A binder for this site on a bacterial CYTH domain-containing protein faces a mixed chemical problem. Nonpolar side chains spread across several strands and a helix, with charged residues and backbone groups alongside. Covering greasy surface is generally favorable, but polar groups that lose their water need new partners.

Every structure and effect described here is predicted, and none comes from a binding measurement.

The target sequence: MAIEIERRFLVKPDAWHQLVSQQKLKGKRYVQGYLCMGEKAVIRVRIADTQAWITIKGKTSHATRTEFEYPIPVADAQQMLRLLTANTLIQKTRYHLATDEDGYWEVDVFHDENEGLIIAERELMLPGQFLILPEWIDREITEDPRFYNMNLALHPFKNWSHELKS

The starting design, a 69-residue minibinder: MTPAEKMEEFLKHFREVLKDAEKKAEEAGLSSSSSYLSENGIVFGDLDALKILEEWLEKRKKEYEKEEQ

The two are predicted to dock like this:
Amino acid sequence: MAIEIERRFLVKPDAWHQLVSQQKLKGKRYVQGYLCMGEKAVIRVRIADTQAWITIKGKTSHATRTEFEYPIPVADAQQMLRLLTANTLIQKTRYHLATDEDGYWEVDVFHDENEGLIIAERELMLPGQFLILPEWIDREITEDPRFYNMNLALHPFKNWSHELKS
Amino acid sequence: MTPAEKMEEFLKHFREVLKDAEKKAEEAGLSSSSSYLSENGIVFGDLDALKILEEWLEKRKKEYEKEEQ
Repeated sequence: MAIEIERRFLVKPDAWHQLVSQQKLKGKRYVQGYLCMGEKAVIRVRIADTQAWITIKGKTSHATRTEFEYPIPVADAQQMLRLLTANTLIQKTRYHLATDEDGYWEVDVFHDENEGLIIAERELMLPGQFLILPEWIDREITEDPRFYNMNLALHPFKNWSHELKS
Repeated sequence: MTPAEKMEEFLKHFREVLKDAEKKAEEAGLSSSSSYLSENGIVFGDLDALKILEEWLEKRKKEYEKEEQ
């Protein structure tokens, strides 16, 4: 069984925004919400530009997880997010940045209730694989569940105490 | 697979999630509009909201079936 290994990092906002301007990076705006966060499965609705999906994700640790995804009309997704979610919507802009070393970073710039938060993710081939961290990386948060999207929907970054934000 | 058949496959998995959520709500003595937390994670889901979502997906499937006839 293949294990997906992902490391997650906080990003220095000023350095990231400078990089975006210098390299003219294009991001894609996401709005998403969680309609069910059960022990065995999560149901998510996501809108990205003119497309939308409903997704069922099986909950496992870090192993292979079952995922079922179906495209739905944006208008339906908008109503689902407005009427059927009890928690804060996640609003973010996602960038993909290729690296020199045959990989890429997914960088999420959060908005609204999570303003000020930027998270970078890198998928790895091996546990413990050495990473050369770009200067715009702040610190690693891989094992901090407070920064998972569904936990940010429940406890938005804006509401954290100043000590917790550091 | 046709769009209607793809939607039916999705609905099969959705219904299993809904059935599990209903069972857990009953075991916890919760109403259909309740959310709850477990020790190993946050579990929330408005059962009424999930049933509304199921109805929307069923309606979409029927629309596909009509177009596919």

Each mutant is made from the running best and compared with it.

## Val43 to Trp

What happens when Val43, on the binder's second strand, becomes Trp? Predicted affinity stays about level, and Val remains. Val touches target Met37 and shares a backbone hydrogen bond with it. Trp keeps both, adds a backbone bond to target Gly38 and reaches Tyr34, Leu35 and Cys36. The contacts do not explain why this brings no gain.

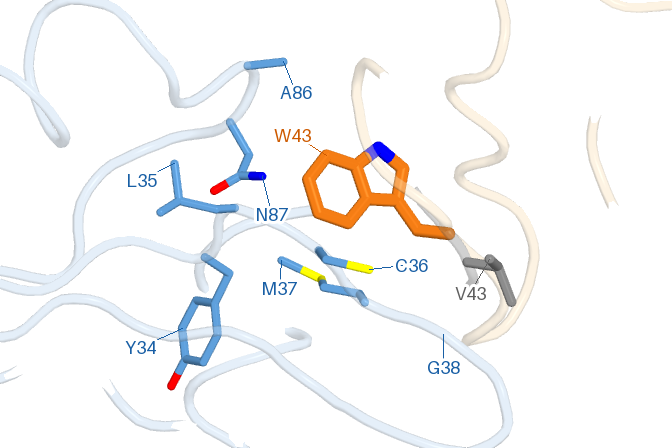
Val43 to Trp near target Tyr34 through Gly38, with the old side chain gray, the new one orange and target residues blue. The close-ups each come from a single predicted structure, whose polar contacts are dashed; the discussion ignores those that don't recur across predictions.

## Arg60 to Ser

How does Arg60 to Ser, in the binder's second helix, fare? Computed binding goes down, so Arg stays. It forms a salt bridge with target Asp76 and rests against Pro73. The mutant cannot be placed reliably on the target, but short, neutral Ser presumably forfeits that charge pairing.

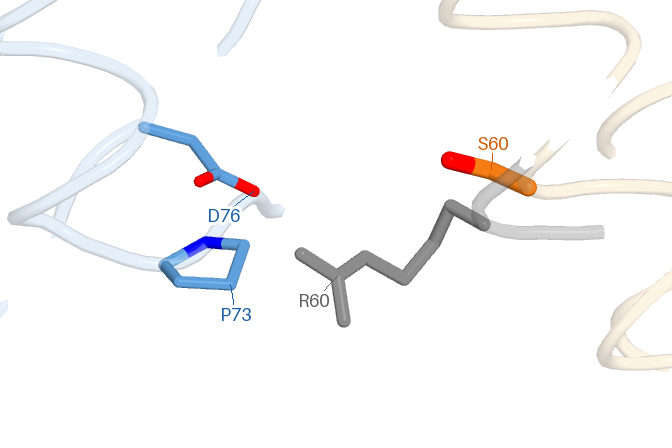
Arg60 to Ser, with target Pro73 and Asp76.

## Lys24 to Pro and Arg60 to Asn

What about Lys24 to Pro in the binder's first helix, together with Arg60 to Asn? Predicted affinity decreases, and neither edit is kept. The original residues form salt bridges with target Glu39 and Asp76, respectively, while the mutant's placement is uncertain. Both charges vanish and Pro can disrupt a helix, so the blame cannot be divided.

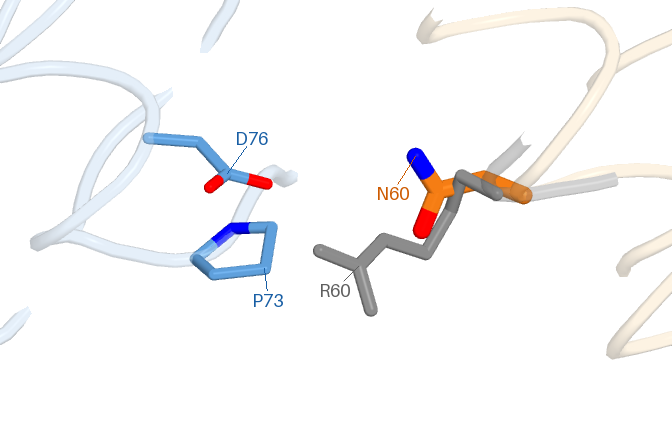
Arg60 to Asn, with target Pro73 and Asp76.

## Leu50 to Tyr

What does Leu50 to Tyr do in the binder's second helix? Computed binding goes down sharply, and Leu is retained. Leu nestles against target Leu35 and Cys36. No dependable bound arrangement emerges for Tyr, whose larger, hydroxyl-tipped ring may not fit there.

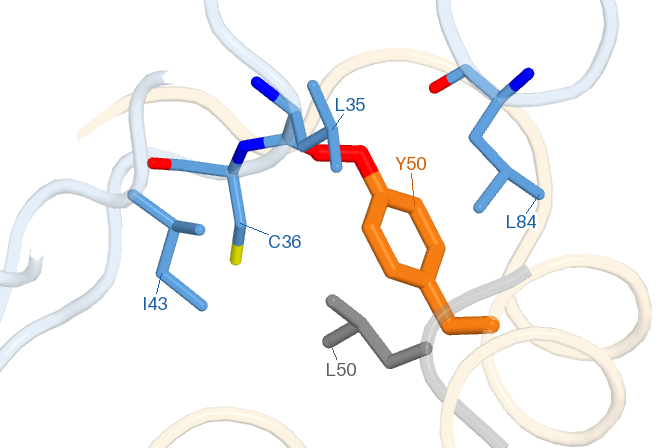
Leu50 to Tyr, with target Leu35, Cys36, Ile43 and Leu84.

## Gly45 to Phe

And Gly45 to Phe, on the binder's second strand? Predicted affinity increases greatly, making this mutant the running best. Gly only grazes target Leu35 and Cys36, and Phe merely brushes Cys36, so direct contact explains little.

Elsewhere, binder Tyr36 gains a hydrogen bond to target Glu39, binder Ile42 a backbone hydrogen bond to target Lys59, and binder Phe10 a contact with target Thr55, while some nonpolar contacts lapse. Replacing flexible Gly may steady the strand and resettle the interface.

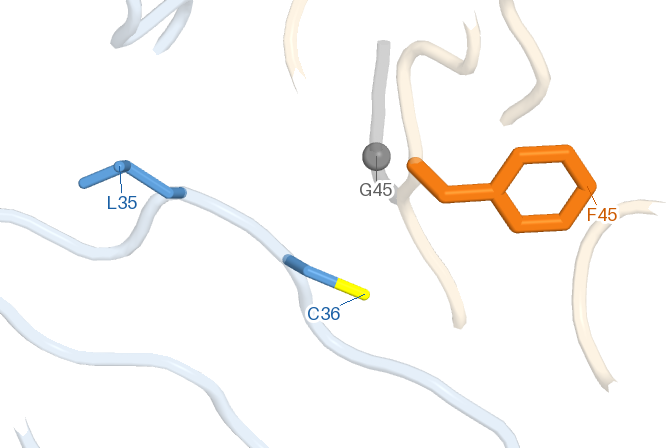
Gly45 to Phe, with target Leu35 and Cys36.

## Phe14 to Leu

Does Phe14 to Leu, in the binder's first helix, matter? Computed binding hardly moves, so Phe stays. The ring leans on target Ile43, whereas the smaller Leu only skims Ile43 and Ile56. Binder Leu53 also loses contact with target Leu84. An aromatic ring seems dispensable here.

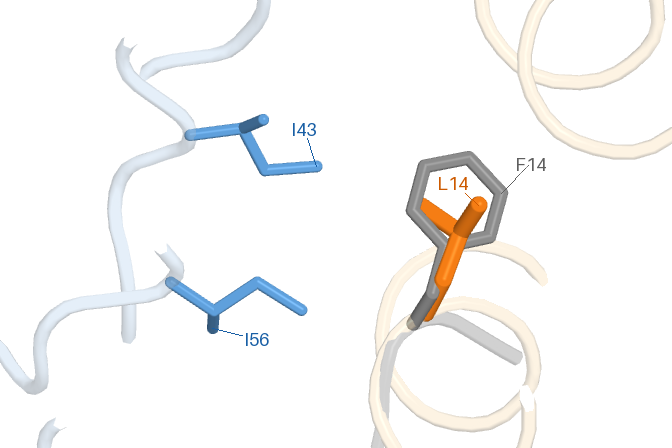
Phe14 to Leu, with target Ile43 and Ile56.

## Leu53 to Asn

What follows from Leu53 to Asn in the binder's second helix? There is a large decrease in predicted affinity, and the edit is dropped. Leu sits among target Leu35, Ile54, Met80 and Leu84. The mutant has no trustworthy placement, but burying a polar amide in that greasy cluster would probably be costly.

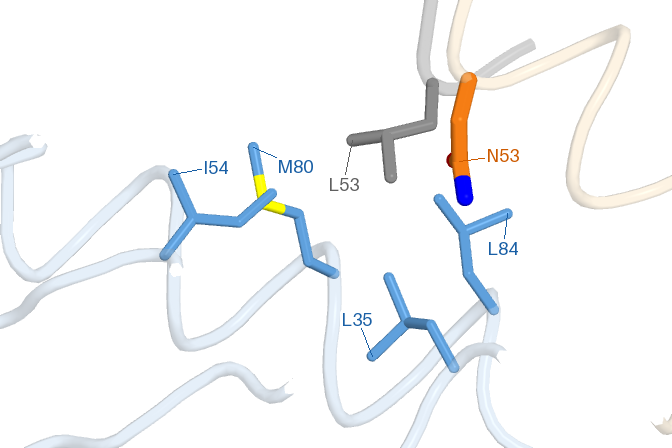
Leu53 to Asn, laid onto the earlier design's pose, with target Leu35, Ile54, Met80 and Leu84.

## Leu50 to Ile

How does the binder's second helix take Leu50 to Ile? Computed binding goes down, and Leu stays. Both isomers touch target Cys36, so the contacts offer no explanation. Taken with the Tyr result, this suggests that the position is sensitive to shape as well as greasiness.

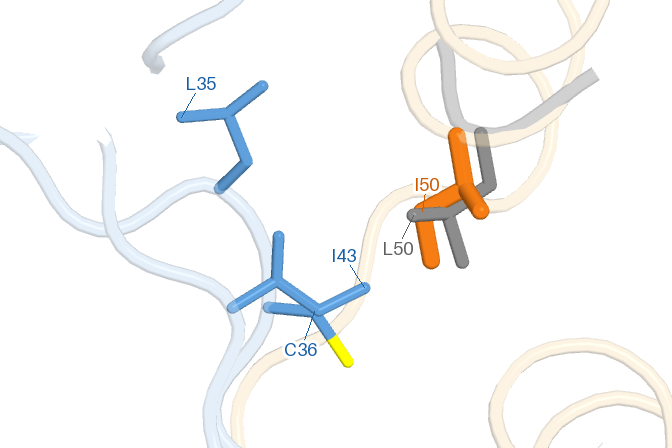
Leu50 to Ile, with target Leu35, Cys36 and Ile43.

## Phe44 to Leu

What comes of Phe44 to Leu on the binder's second strand? Predicted affinity is essentially unchanged, and the running best stands. The side chain trades contact with target Ala86 for Met37. Its backbone hydrogen bond with Met37 persists, which may be why the swap is tolerated.

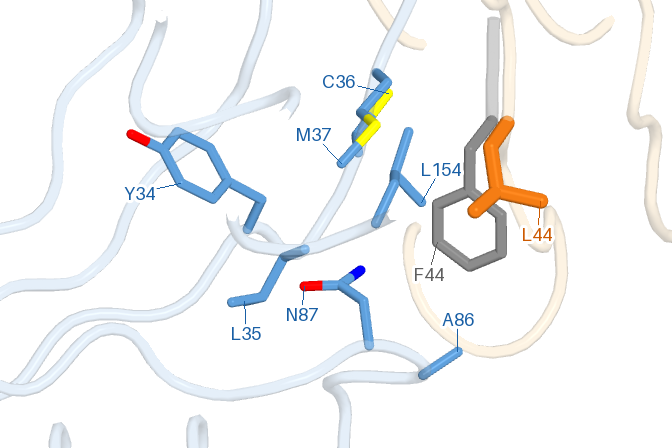
Phe44 to Leu, with target residues including Met37, Ala86 and Leu154.

## Lys24 to Asn and Phe44 to His

What if Lys24 to Asn in the binder's first helix accompanies Phe44 to His on its second strand? Computed binding goes up, and both edits enter the running best. Asn touches target Glu39 more lightly than Lys does. His keeps the backbone bond to target Met37 and lies against Met37 and Leu154 instead of Ala86.

Binder Phe45 also settles against target Cys36, while binder Val43 leaves target Gly38. The strand may be better seated, but neither edit can be credited alone.

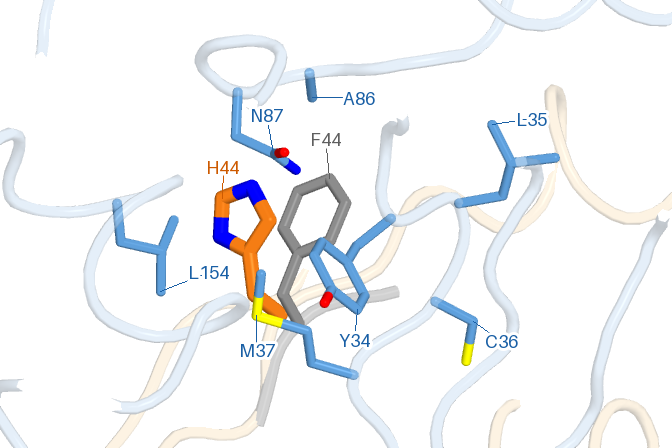
Phe44 to His, with target residues including Met37, Ala86 and Leu154.

## Phe14 to Leu in a new background

With Asn24 and His44 in the binder, what does Phe14 to Leu do? Predicted affinity increases, and Leu is carried forward. As before, firm contact with target Ile43 gives way to glancing contact with Ile43 and Ile56, which does not explain the gain. The value of this first-helix edit apparently depends on the rest of the sequence.

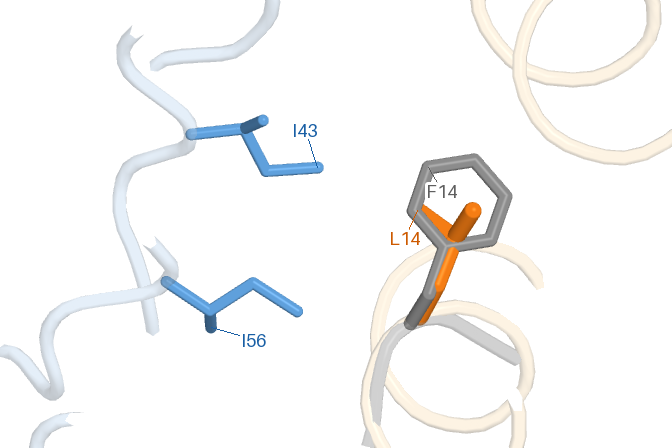
Phe14 to Leu, beside target Ile43 and Ile56.

## Trp56 to Met

How does Trp56 to Met play out in the binder's second helix? Computed binding holds roughly steady, and Trp remains. Trp hydrogen-bonds to target Asp76 and covers Gln79, Met80 and Leu84, while Met retains only Gln79 and Met80. New contacts from binder Val17 to target Ile56 and binder Leu57 to target Met80 may compensate.

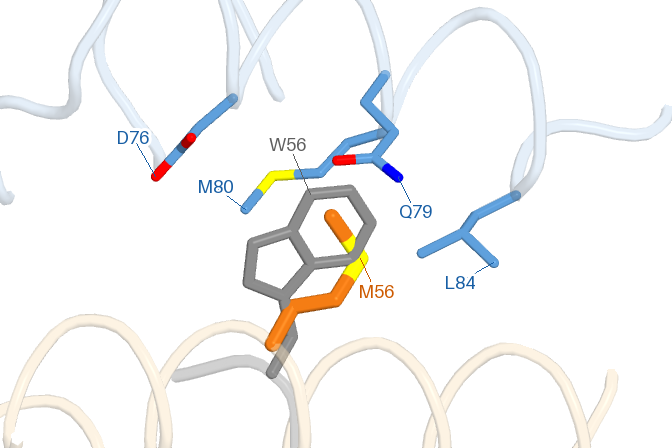
Trp56 to Met, with target Asp76, Gln79, Met80 and Leu84.

## Asn24 to Glu

What is the effect of Asn24 to Glu in the binder's first helix? Predicted affinity is much the same, so Asn stays. Both residues touch target Glu39, and Glu adds a hydrogen bond to its backbone. Repulsion between the two acids might cancel that benefit.

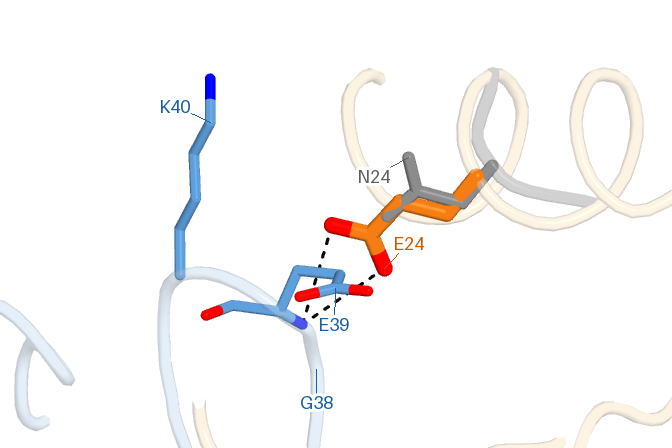
Asn24 to Glu, with target Gly38, Glu39 and Lys40.

## Lys6 to Glu

Does Lys6 to Glu, a charge reversal in the binder's first helix, register? Computed binding shows no real shift, and Lys is kept. Either side chain lies against target Tyr70, suggesting that this contact uses the hydrocarbon stem more than the charged tip.

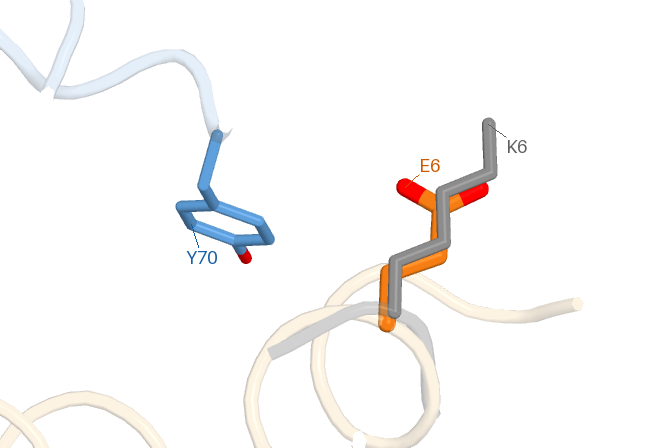
Lys6 to Glu, with target Tyr70.

## Glu39 to Lys

What about Glu39 to Lys, in a loop of the binder? The edit leaves predicted affinity about where it was and is not adopted. Neither residue makes lasting contact with the target, which probably accounts for the indifference to charge.

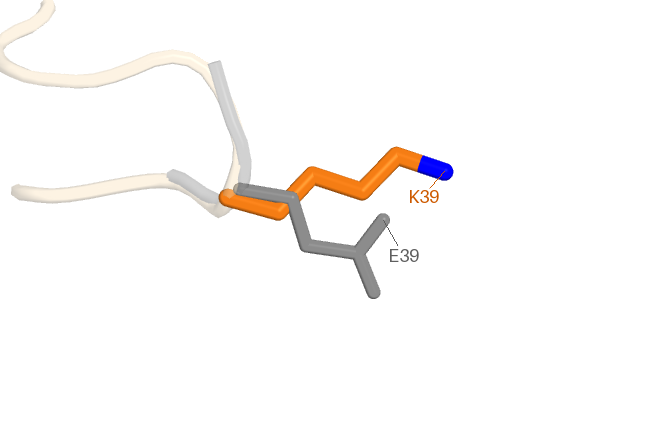
Binder Glu39 to Lys, with no target residue close enough to draw.

## Phe10 to Tyr and Leu53 to Ala

How do Phe10 to Tyr and Leu53 to Ala, in the binder's first and second helices, fare together? Computed binding goes down steeply, and both are discarded. Tyr keeps Phe's contacts with target Ile54, Ile56, Phe68 and Tyr70 but loses Thr55. Ala gives up target Ile54 and Met80 and scarcely reaches Leu35 and Leu84. Binder Phe45 also slips from target Cys36.

A gap left by Ala would fit the earlier Leu53 to Asn result, but the added hydroxyl of Tyr could contribute too.

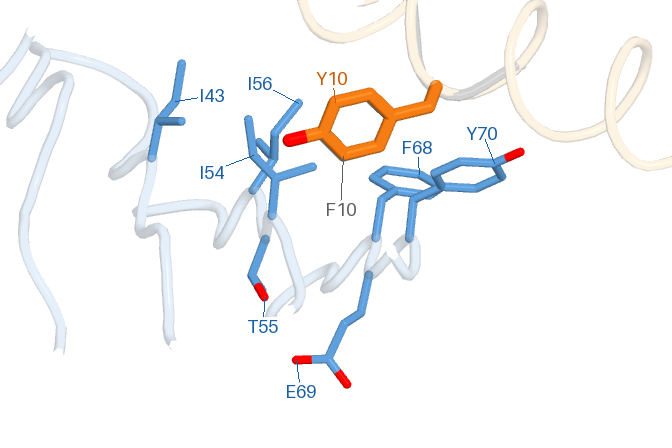
Phe10 to Tyr, with target residues including Ile54, Thr55, Ile56, Phe68 and Tyr70.

## What this target wants

The best design overall carries Phe14 to Leu, Lys24 to Asn, Phe44 to His and Gly45 to Phe. Its predicted affinity is far above that of the starting design, and its interface is modelled with confidence.

Its sequence: MTPAEKMEEFLKHLREVLKDAEKNAEEAGLSSSSSYLSENGIVHFDLDALKILEEWLEKRKKEYEKEEQ

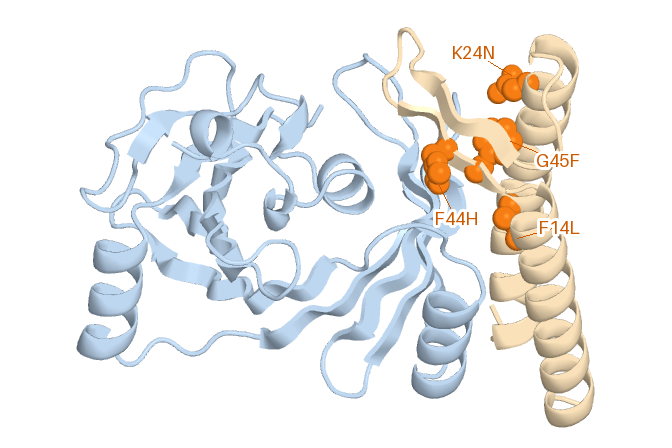
The final complex, with the target pale blue, the binder pale orange and side chains that differ from the start as orange spheres.

The predictions favor a well-fitted nonpolar center. Binder Leu53 meets target Leu35, Ile54, Met80 and Leu84, and binder Leu50 meets target Cys36. Binder Phe10, never edited alone, spans the target strands bearing Ile54 and Phe68.

Around that center, they favor binder Arg60 paired with target Asp76, and a binder strand hydrogen-bonded to the backbone of target Met37, with Phe rather than Gly at 45. Binder His44 and Asn24 are favored as a pair, with Leu14 in their company. Binder position 56 accepts Trp or Met, and positions 6 and 39 tolerate either charge.

For computed binding, the binder changes to avoid are Tyr or Ile at 50, a short neutral residue at 60, and a polar or, probably, very small side chain at 53.